# Mutating a minibinder against a ribbon-helix-helix protein

The target is a ribbon-helix-helix domain-containing protein from Pseudomonadota, and the sequence here may be just one domain of it. The site lies mainly on helices, with some loop residues, and mixes nonpolar, polar and charged side chains.

Target sequence: MDNLYFDNPTSHYLPIQKSIRIQGHVTSISLEKLFWDLLDQIAESQGVKRNQFIASLYIEALNHHGDVKNFTSLLRSACVQHILSKENG

Starting minibinder, 69 residues: SEEEEEEALAALAKAVEGMTPEELIVTLFKIMAKAAKKVVEYGPGSEVANKEDDIADKRYNIVMKKLLQ

This is the structural model for those sequences.
């Protein structure tokens, strides 16, 4: 369980709300600081800005299935996949 | 069913009252990992992944509320 930040203070779990424009729509996203930091890391690893990564994930989800009901949970899932791929990879 | 899910959410809400912060964090990871597996298997935005994301979000909020007390 060493990659869940067990030693971090609760401040990493405080929600931060950001408004992000995706395809002309302003989407309000509330994520804990931990996940904003992880999204920055994912974007950096791909050579893009964080909001570009977020928009691309949203567009990918729309293109595959035409609907994104809970984007916040999808973003958290992407962060967890990133963590798990680094541990195994 | 929706009734089974509502009962599961209520049971989780009671269970977290007895958890340590470490147990709460482990529970959060398990909730998110289950949703992440569905996204990998079925793709982001799929019906299966969207359902699991919705379930995960509700459970996440219950556990996180307790953690931040």
């Amino acid at each position: 369980m060493d990659n869940l930040y067990f030693d971090n203070p609760t401040s990493h779990y405080l929600p931060i709300q950001k408004s992000i424009r995706i395809q002309g729509h302003v989407t309000s996203i509330s994520l804990e600081k931990l996940f904003w930091d992880l999204l920055d890391q994912i974007a950096e690893s791909q050579g893009v800005k964080r909001n570009q990564f977020i928009a691309s994930l949203y567009i990918e989800a729309l293109n595959h299935h035409g609907d994104v009901k809970n984007f916040t949970s999808l973003l958290r899932s992407a962060c967890v996949q990133h963590i798990l791929s680094k541990e195994n990879g | 069913s929706e009734e089974e899910e509502e009962e599961a959410l209520a049971a989780l809400a009671k269970a977290v009252e007895g958890m340590t912060p470490e147990e709460l964090i482990v529970t959060l990871f398990k909730i998110m990992a289950k949703a992440a597996k569905k996204v990998v298997e079925y793709g982001p935005g799929s019906e299966v992944a969207n359902k699991e994301d919705d379930i995960a979000d509700k459970r996440y909020n219950i556990v996180m509320k307790k953690l931040l007390q």

All structures and binding effects here are computed predictions, so experiments might show something different. Each design mutates the template, meaning the best binder so far.

## 1. D53L

Leucine replaces Asp53 in binder helix 3. The starting binder has no reliable placement on the target, so the aspartate's contacts are unknown. As a result of D53L, a great deal of predicted affinity is gained. Leu53 rests against target Ser73 and Leu74, with a backbone hydrogen bond to Ser73. A nonpolar side chain probably tolerates burial here better than a charge does. This design becomes the template.

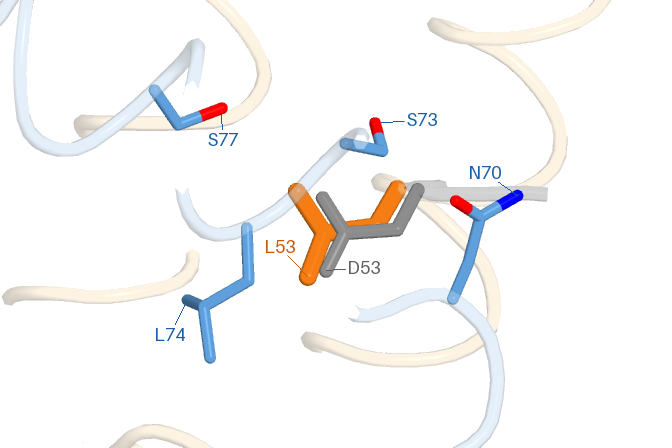
D53L, with the old side chain in gray, the new in orange, and target Asn70, Ser73, Leu74 and Ser77 in blue. Dashes in these pictures mark polar contacts in a single prediction; a bond that most other predictions lack is treated as absent in the text.

## 2. E22L

Glu22, in binder helix 2, lies against target Phe6. With E22L, the modelled association seems to deteriorate. Leucine touches the same residue, so the contacts do not explain the loss. The template keeps Glu22.

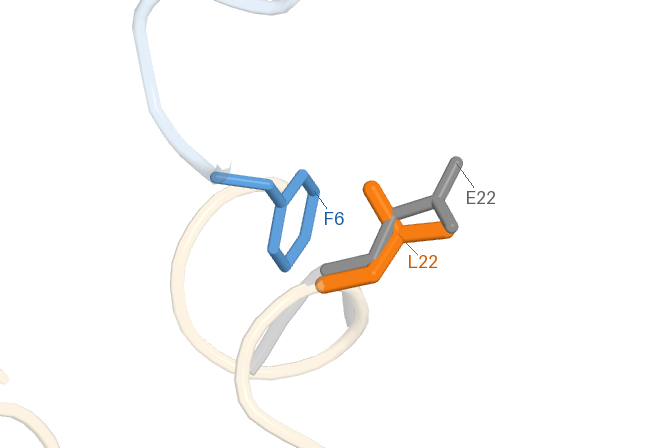
E22L beside target Phe6.

## 3. F29M and N61Q

Binder Phe29, in helix 2, contacts target Val80, Ile83 and Leu84, while Asn61, in helix 3, has no consistent partner. Predicted binding after F29M and N61Q is stronger. Met29 keeps Val80 and Ile83, Gln61 grazes target Arg76, and binder Leu68 now reaches target Tyr13. Flexible methionine may let the helices settle better, but neither mutation can be credited separately. Both enter the template.

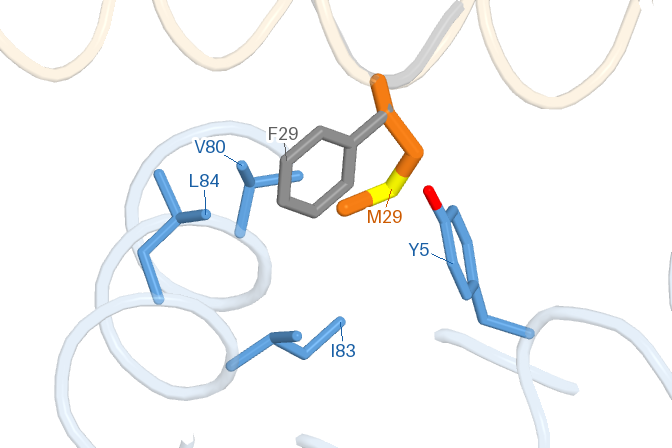
F29M among target Tyr5, Val80, Ile83 and Leu84.

## 4. V26T

Val26, in binder helix 2, touches target Phe6, and threonine offers a similar shape with a hydroxyl. As a result of V26T, predicted affinity is essentially neither gained nor lost. Thr26 makes no lasting contact and binder Ile25 loses target Tyr13, while binder Met29 picks up Phe6, perhaps in compensation. Val26 stays.

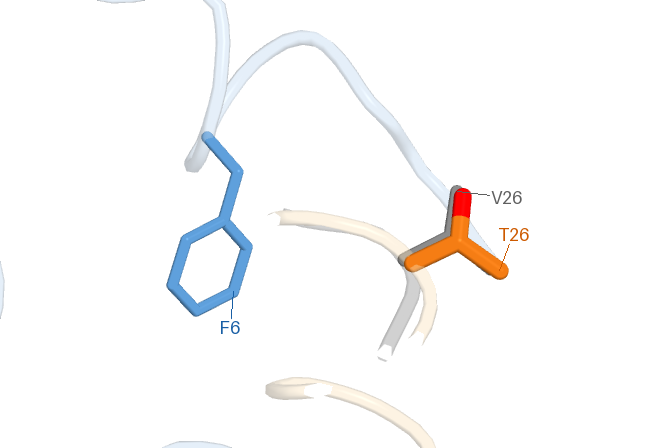
V26T next to target Phe6.

## 5. M29Y and Y42S

In binder helix 2, Met29 sits against target Val80 and Ile83, and Tyr42 brushes target His64. With M29Y and Y42S, the computed association seems to weaken. Tyr29 meets target Phe6 and Leu84 instead, Ser42 has no stable partner, and binder Pro44 loses target Leu57. Either the added bulk at 29 or the missing ring at 42 could be responsible. Neither mutation is kept.

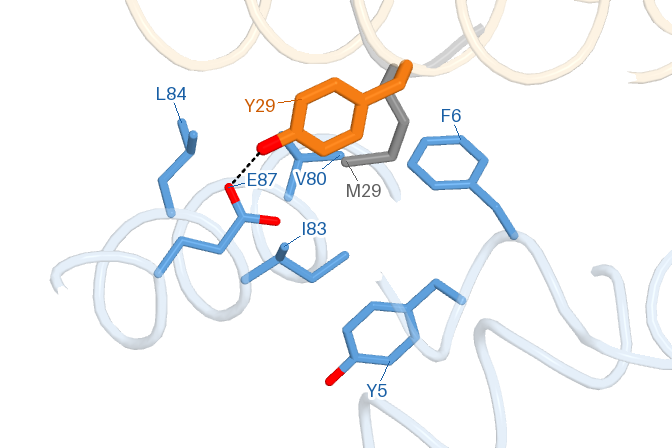
M29Y with target Tyr5, Phe6, Val80, Ile83, Leu84 and Glu87.

## 6. L53N

Binder Leu53, which nestles against target Ser73 and Leu74, becomes the similarly sized but polar asparagine. Predicted binding after L53N is much weaker. Asn53 keeps the backbone bond and adds hydrogen bonds to target Ser73 and Ser77, yet loses Leu74. The new bonds probably just replace bonds to water and cannot repay the lost nonpolar packing. The template is unchanged.

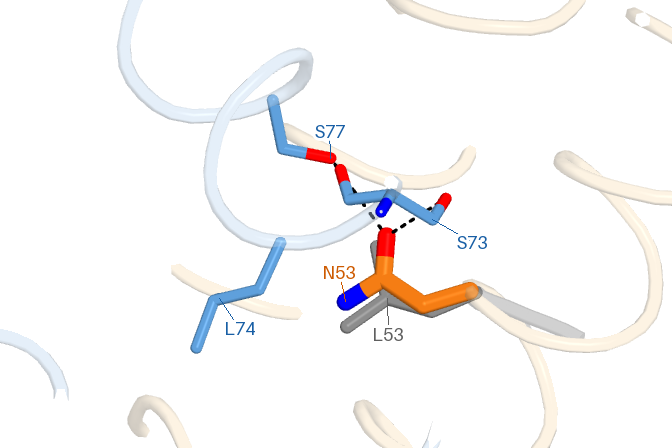
L53N facing target Ser73, Leu74 and Ser77.

## 7. L53D

This design restores the original aspartate where binder Leu53 meets target Ser73 and Leu74. As a result of L53D, much of the predicted affinity is lost. Asp53 touches and hydrogen-bonds to Ser73, but the backbone bond and the Leu74 contact disappear. This mirrors design 1 and again suggests that a charge is costly here. Leu53 stays.

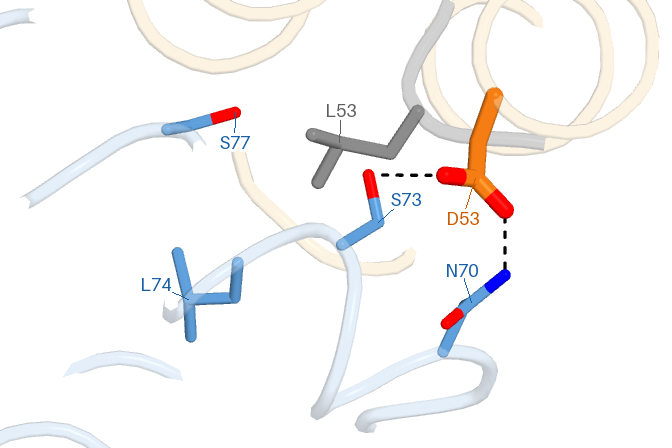
L53D near target Asn70, Ser73, Leu74 and Ser77.

## 8. Y60S

Tyr60, in binder helix 3, lies against target Glu32, Phe35 and Arg76 and hydrogen-bonds to Glu32. With Y60S, the modelled association seems to hold. Ser60 only skims Arg76, so tyrosine's contacts apparently bring little net benefit. The template keeps Tyr60.

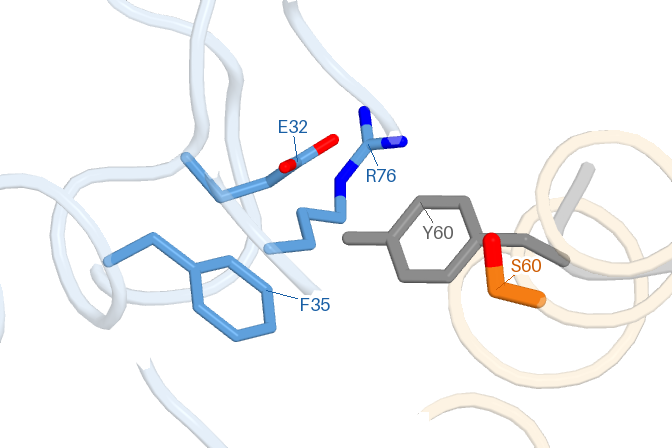
Y60S with target Glu32, Phe35 and Arg76.

## 9. A11E

Ala11, in binder helix 1, has no regular contact with the target. Predicted binding after A11E is about the same. Glu11 finds no partner either, and its charge probably stays in water. The mutation is not carried forward.

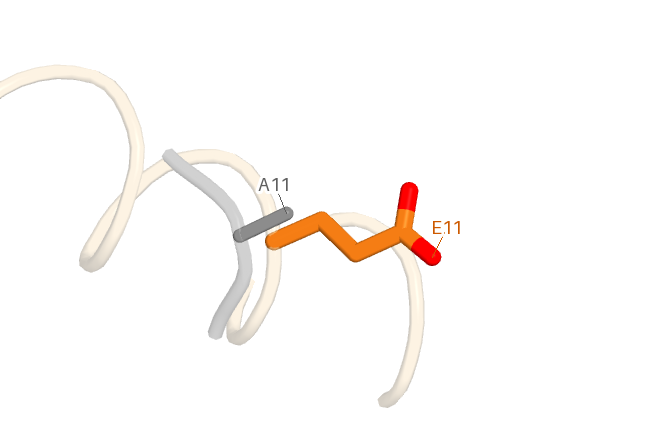
A11E, with no target residue near enough to draw.

## 10. V26L

Binder Val26, touching target Phe6, becomes the larger leucine. As a result of V26L, computed affinity shows no real gain or loss. Leu26 also meets Phe6, and the extra nonpolar surface appears to add little. The template retains valine.

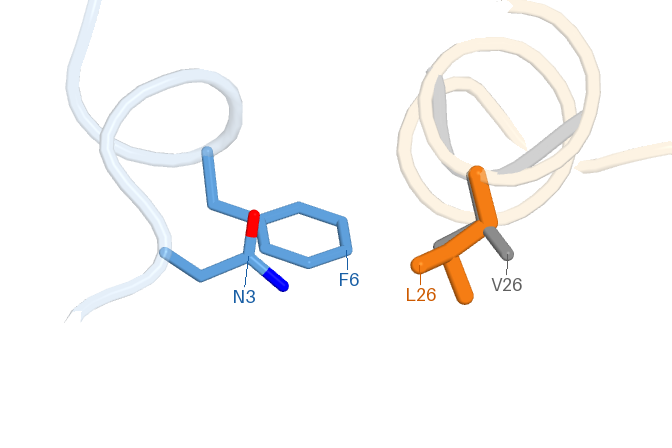
V26L alongside target Asn3 and Phe6.

## 11. L53M

Methionine, nonpolar but longer and unbranched, replaces binder Leu53 against target Ser73 and Leu74. With L53M, the predicted association seems to deteriorate sharply. Met53 keeps leucine's contacts and adds target Ser77, while binder Val40 loses target Gln81. Shape seems to matter as well as hydrophobicity, with the longer chain perhaps disturbing nearby packing. Leu53 remains.

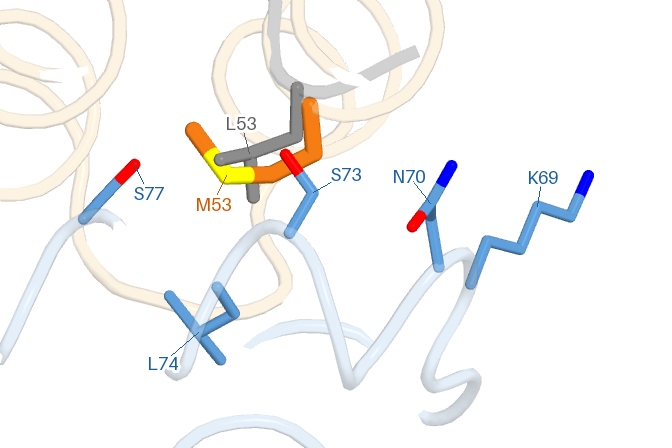
L53M amid target Lys69, Asn70, Ser73, Leu74 and Ser77.

## 12. Y60E

Glutamate replaces binder Tyr60, whose ring contacts target Glu32, Phe35 and Arg76. Modelled binding after Y60E is roughly unchanged. Glu60 forms a salt bridge with Arg76. Binder Ala36 and Met64 gain target Val80 and Arg76 respectively, while binder Ile25 loses target Tyr13. The gains and losses plausibly cancel, and the template stands.

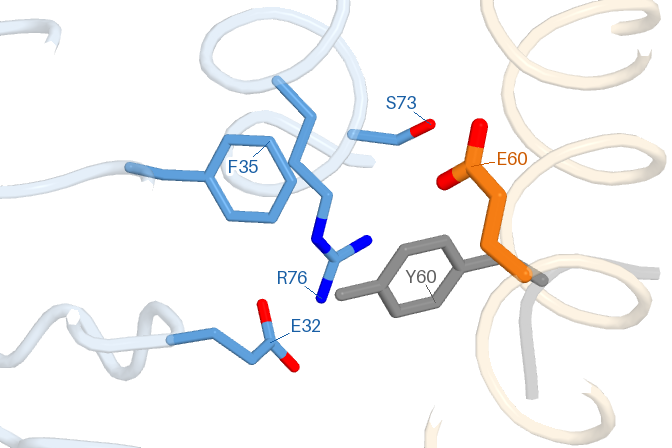
Y60E near target Glu32, Phe35, Ser73 and Arg76.

## 13. Y60F

This mutation removes only the hydroxyl of binder Tyr60, a residue hydrogen-bonded to target Glu32. As a result of Y60F, predicted affinity is gained. Phe60 gives up that bond but still fits against target Glu32, Phe35 and Arg76. The cost of partly burying the hydroxyl may offset the ring's benefit, which would also explain why serine and glutamate match tyrosine. Phe60 joins the template.

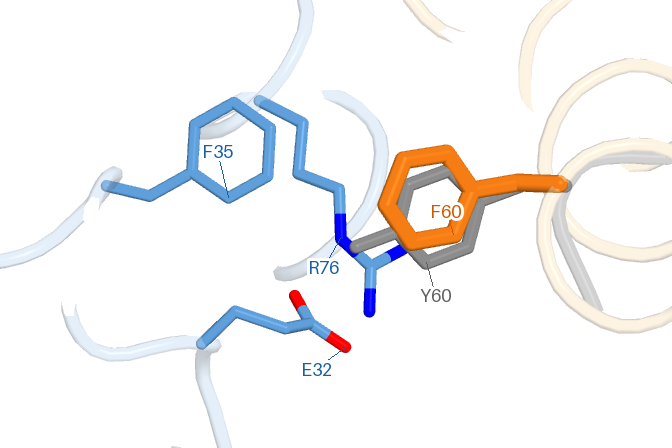
Y60F beside target Glu32, Phe35 and Arg76.

## 14. E22W and F60W

Tryptophan replaces binder Glu22, which has no persistent target contact in this template, and binder Phe60, which meets target Glu32, Phe35 and Arg76. With both mutations, the computed association seems to worsen. Trp22 finds no partner. Trp60 keeps the ring contacts and hydrogen-bonds to Glu32, and binder Leu28 gains target Tyr13. An exposed ring at 22 or a bulkier, partly polar one at 60 may be costly, but the contacts do not settle it. Both are dropped.

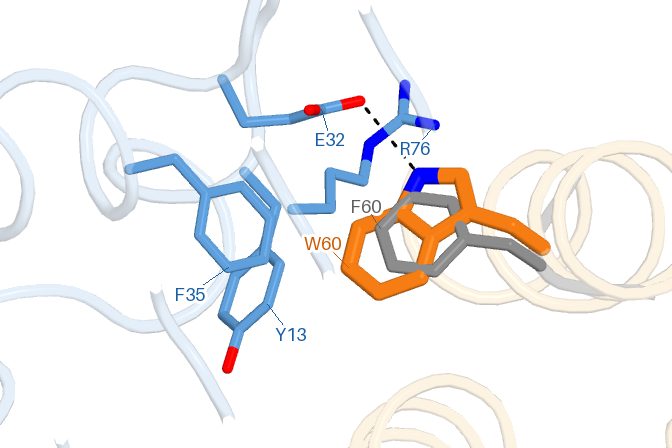
F60W with target Tyr13, Glu32, Phe35 and Arg76.

## 15. Y42F and L53G

Binder Tyr42 now makes a backbone hydrogen bond to target His65, and binder Leu53 still covers target Ser73 and Leu74. Predicted binding after Y42F and L53G is far weaker. Both positions keep their backbone bonds, but glycine has no side chain to pack. Binder Met32 trades target Ser77 for Phe35, and binder Asp57 loses its hydrogen bond to target Asn70. Earlier results make L53G the likelier cause, though this design cannot separate the two. Neither is retained.

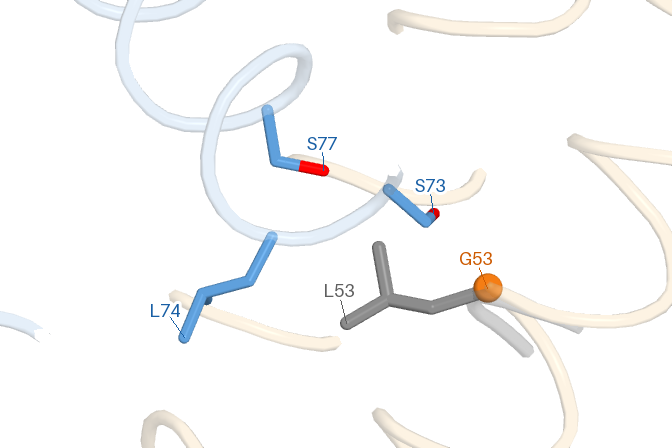
L53G opposite target Ser73, Leu74 and Ser77.

## 16. V26T

V26T returns on the Phe60 template, where binder Val26 has no consistent target partner. As a result of the mutation, predicted affinity hardly moves. Thr26 just brushes target Phe6, as might be expected of a tolerant position at the interface's edge. Val26 stays.

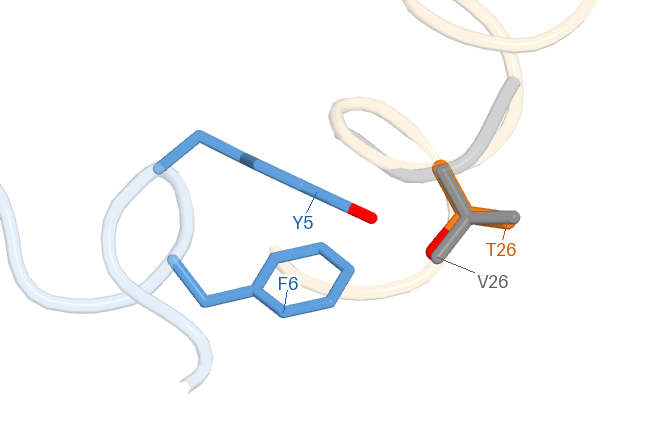
V26T near target Tyr5 and Phe6.

## The best design

The best design carries D53L, F29M, N61Q and Y60F. It is predicted to bind far better than the start, with a confidently modelled interface.

Final sequence: SEEEEEEALAALAKAVEGMTPEELIVTLMKIMAKAAKKVVEYGPGSEVANKELDIADKRFQIVMKKLLQ

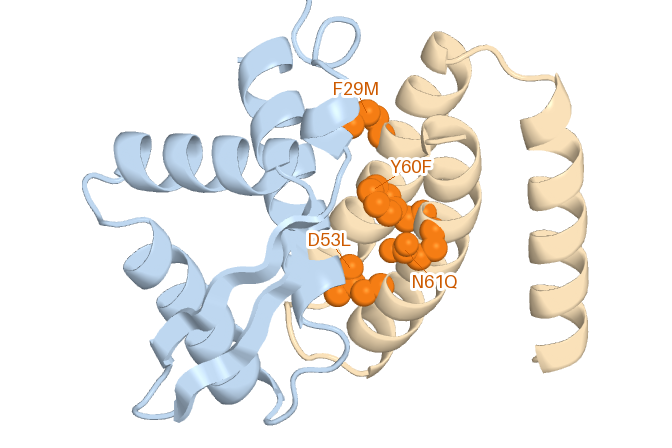
The final complex, with the target in pale blue, the binder in pale orange and the side chains that differ from the start as orange spheres.

## What this target wants

Above all, the predictions favor leucine at binder position 53, against target Ser73 and Leu74. At binder position 60 they favor phenylalanine against target Glu32, Phe35 and Arg76. Binder Met29 and Gln61 are supported only as a pair.

The rest of the modelled interface is untested by mutation. Nonpolar binder residues Met32, Ala36, Val39 and Val40 line the target helix from Leu74 to Gln81, while binder Ile25, Met64, Leu67 and Leu68 gather around target Tyr13. Binder Pro44 sits against target Glu60, Ala61 and Leu74, and binder Asp57 hydrogen-bonds to target Asn70 and forms a salt bridge with target Arg76.

On the binder, the predictions strongly disfavor aspartate, asparagine and even methionine at 53. They also disfavor leucine at 22 and the pairs M29Y/Y42S, E22W/F60W and especially Y42F/L53G, while the mutations tried at 11 and 26 make little difference. At 53 and 60, they favor a well-fitting nonpolar side chain over extra hydrogen bonds.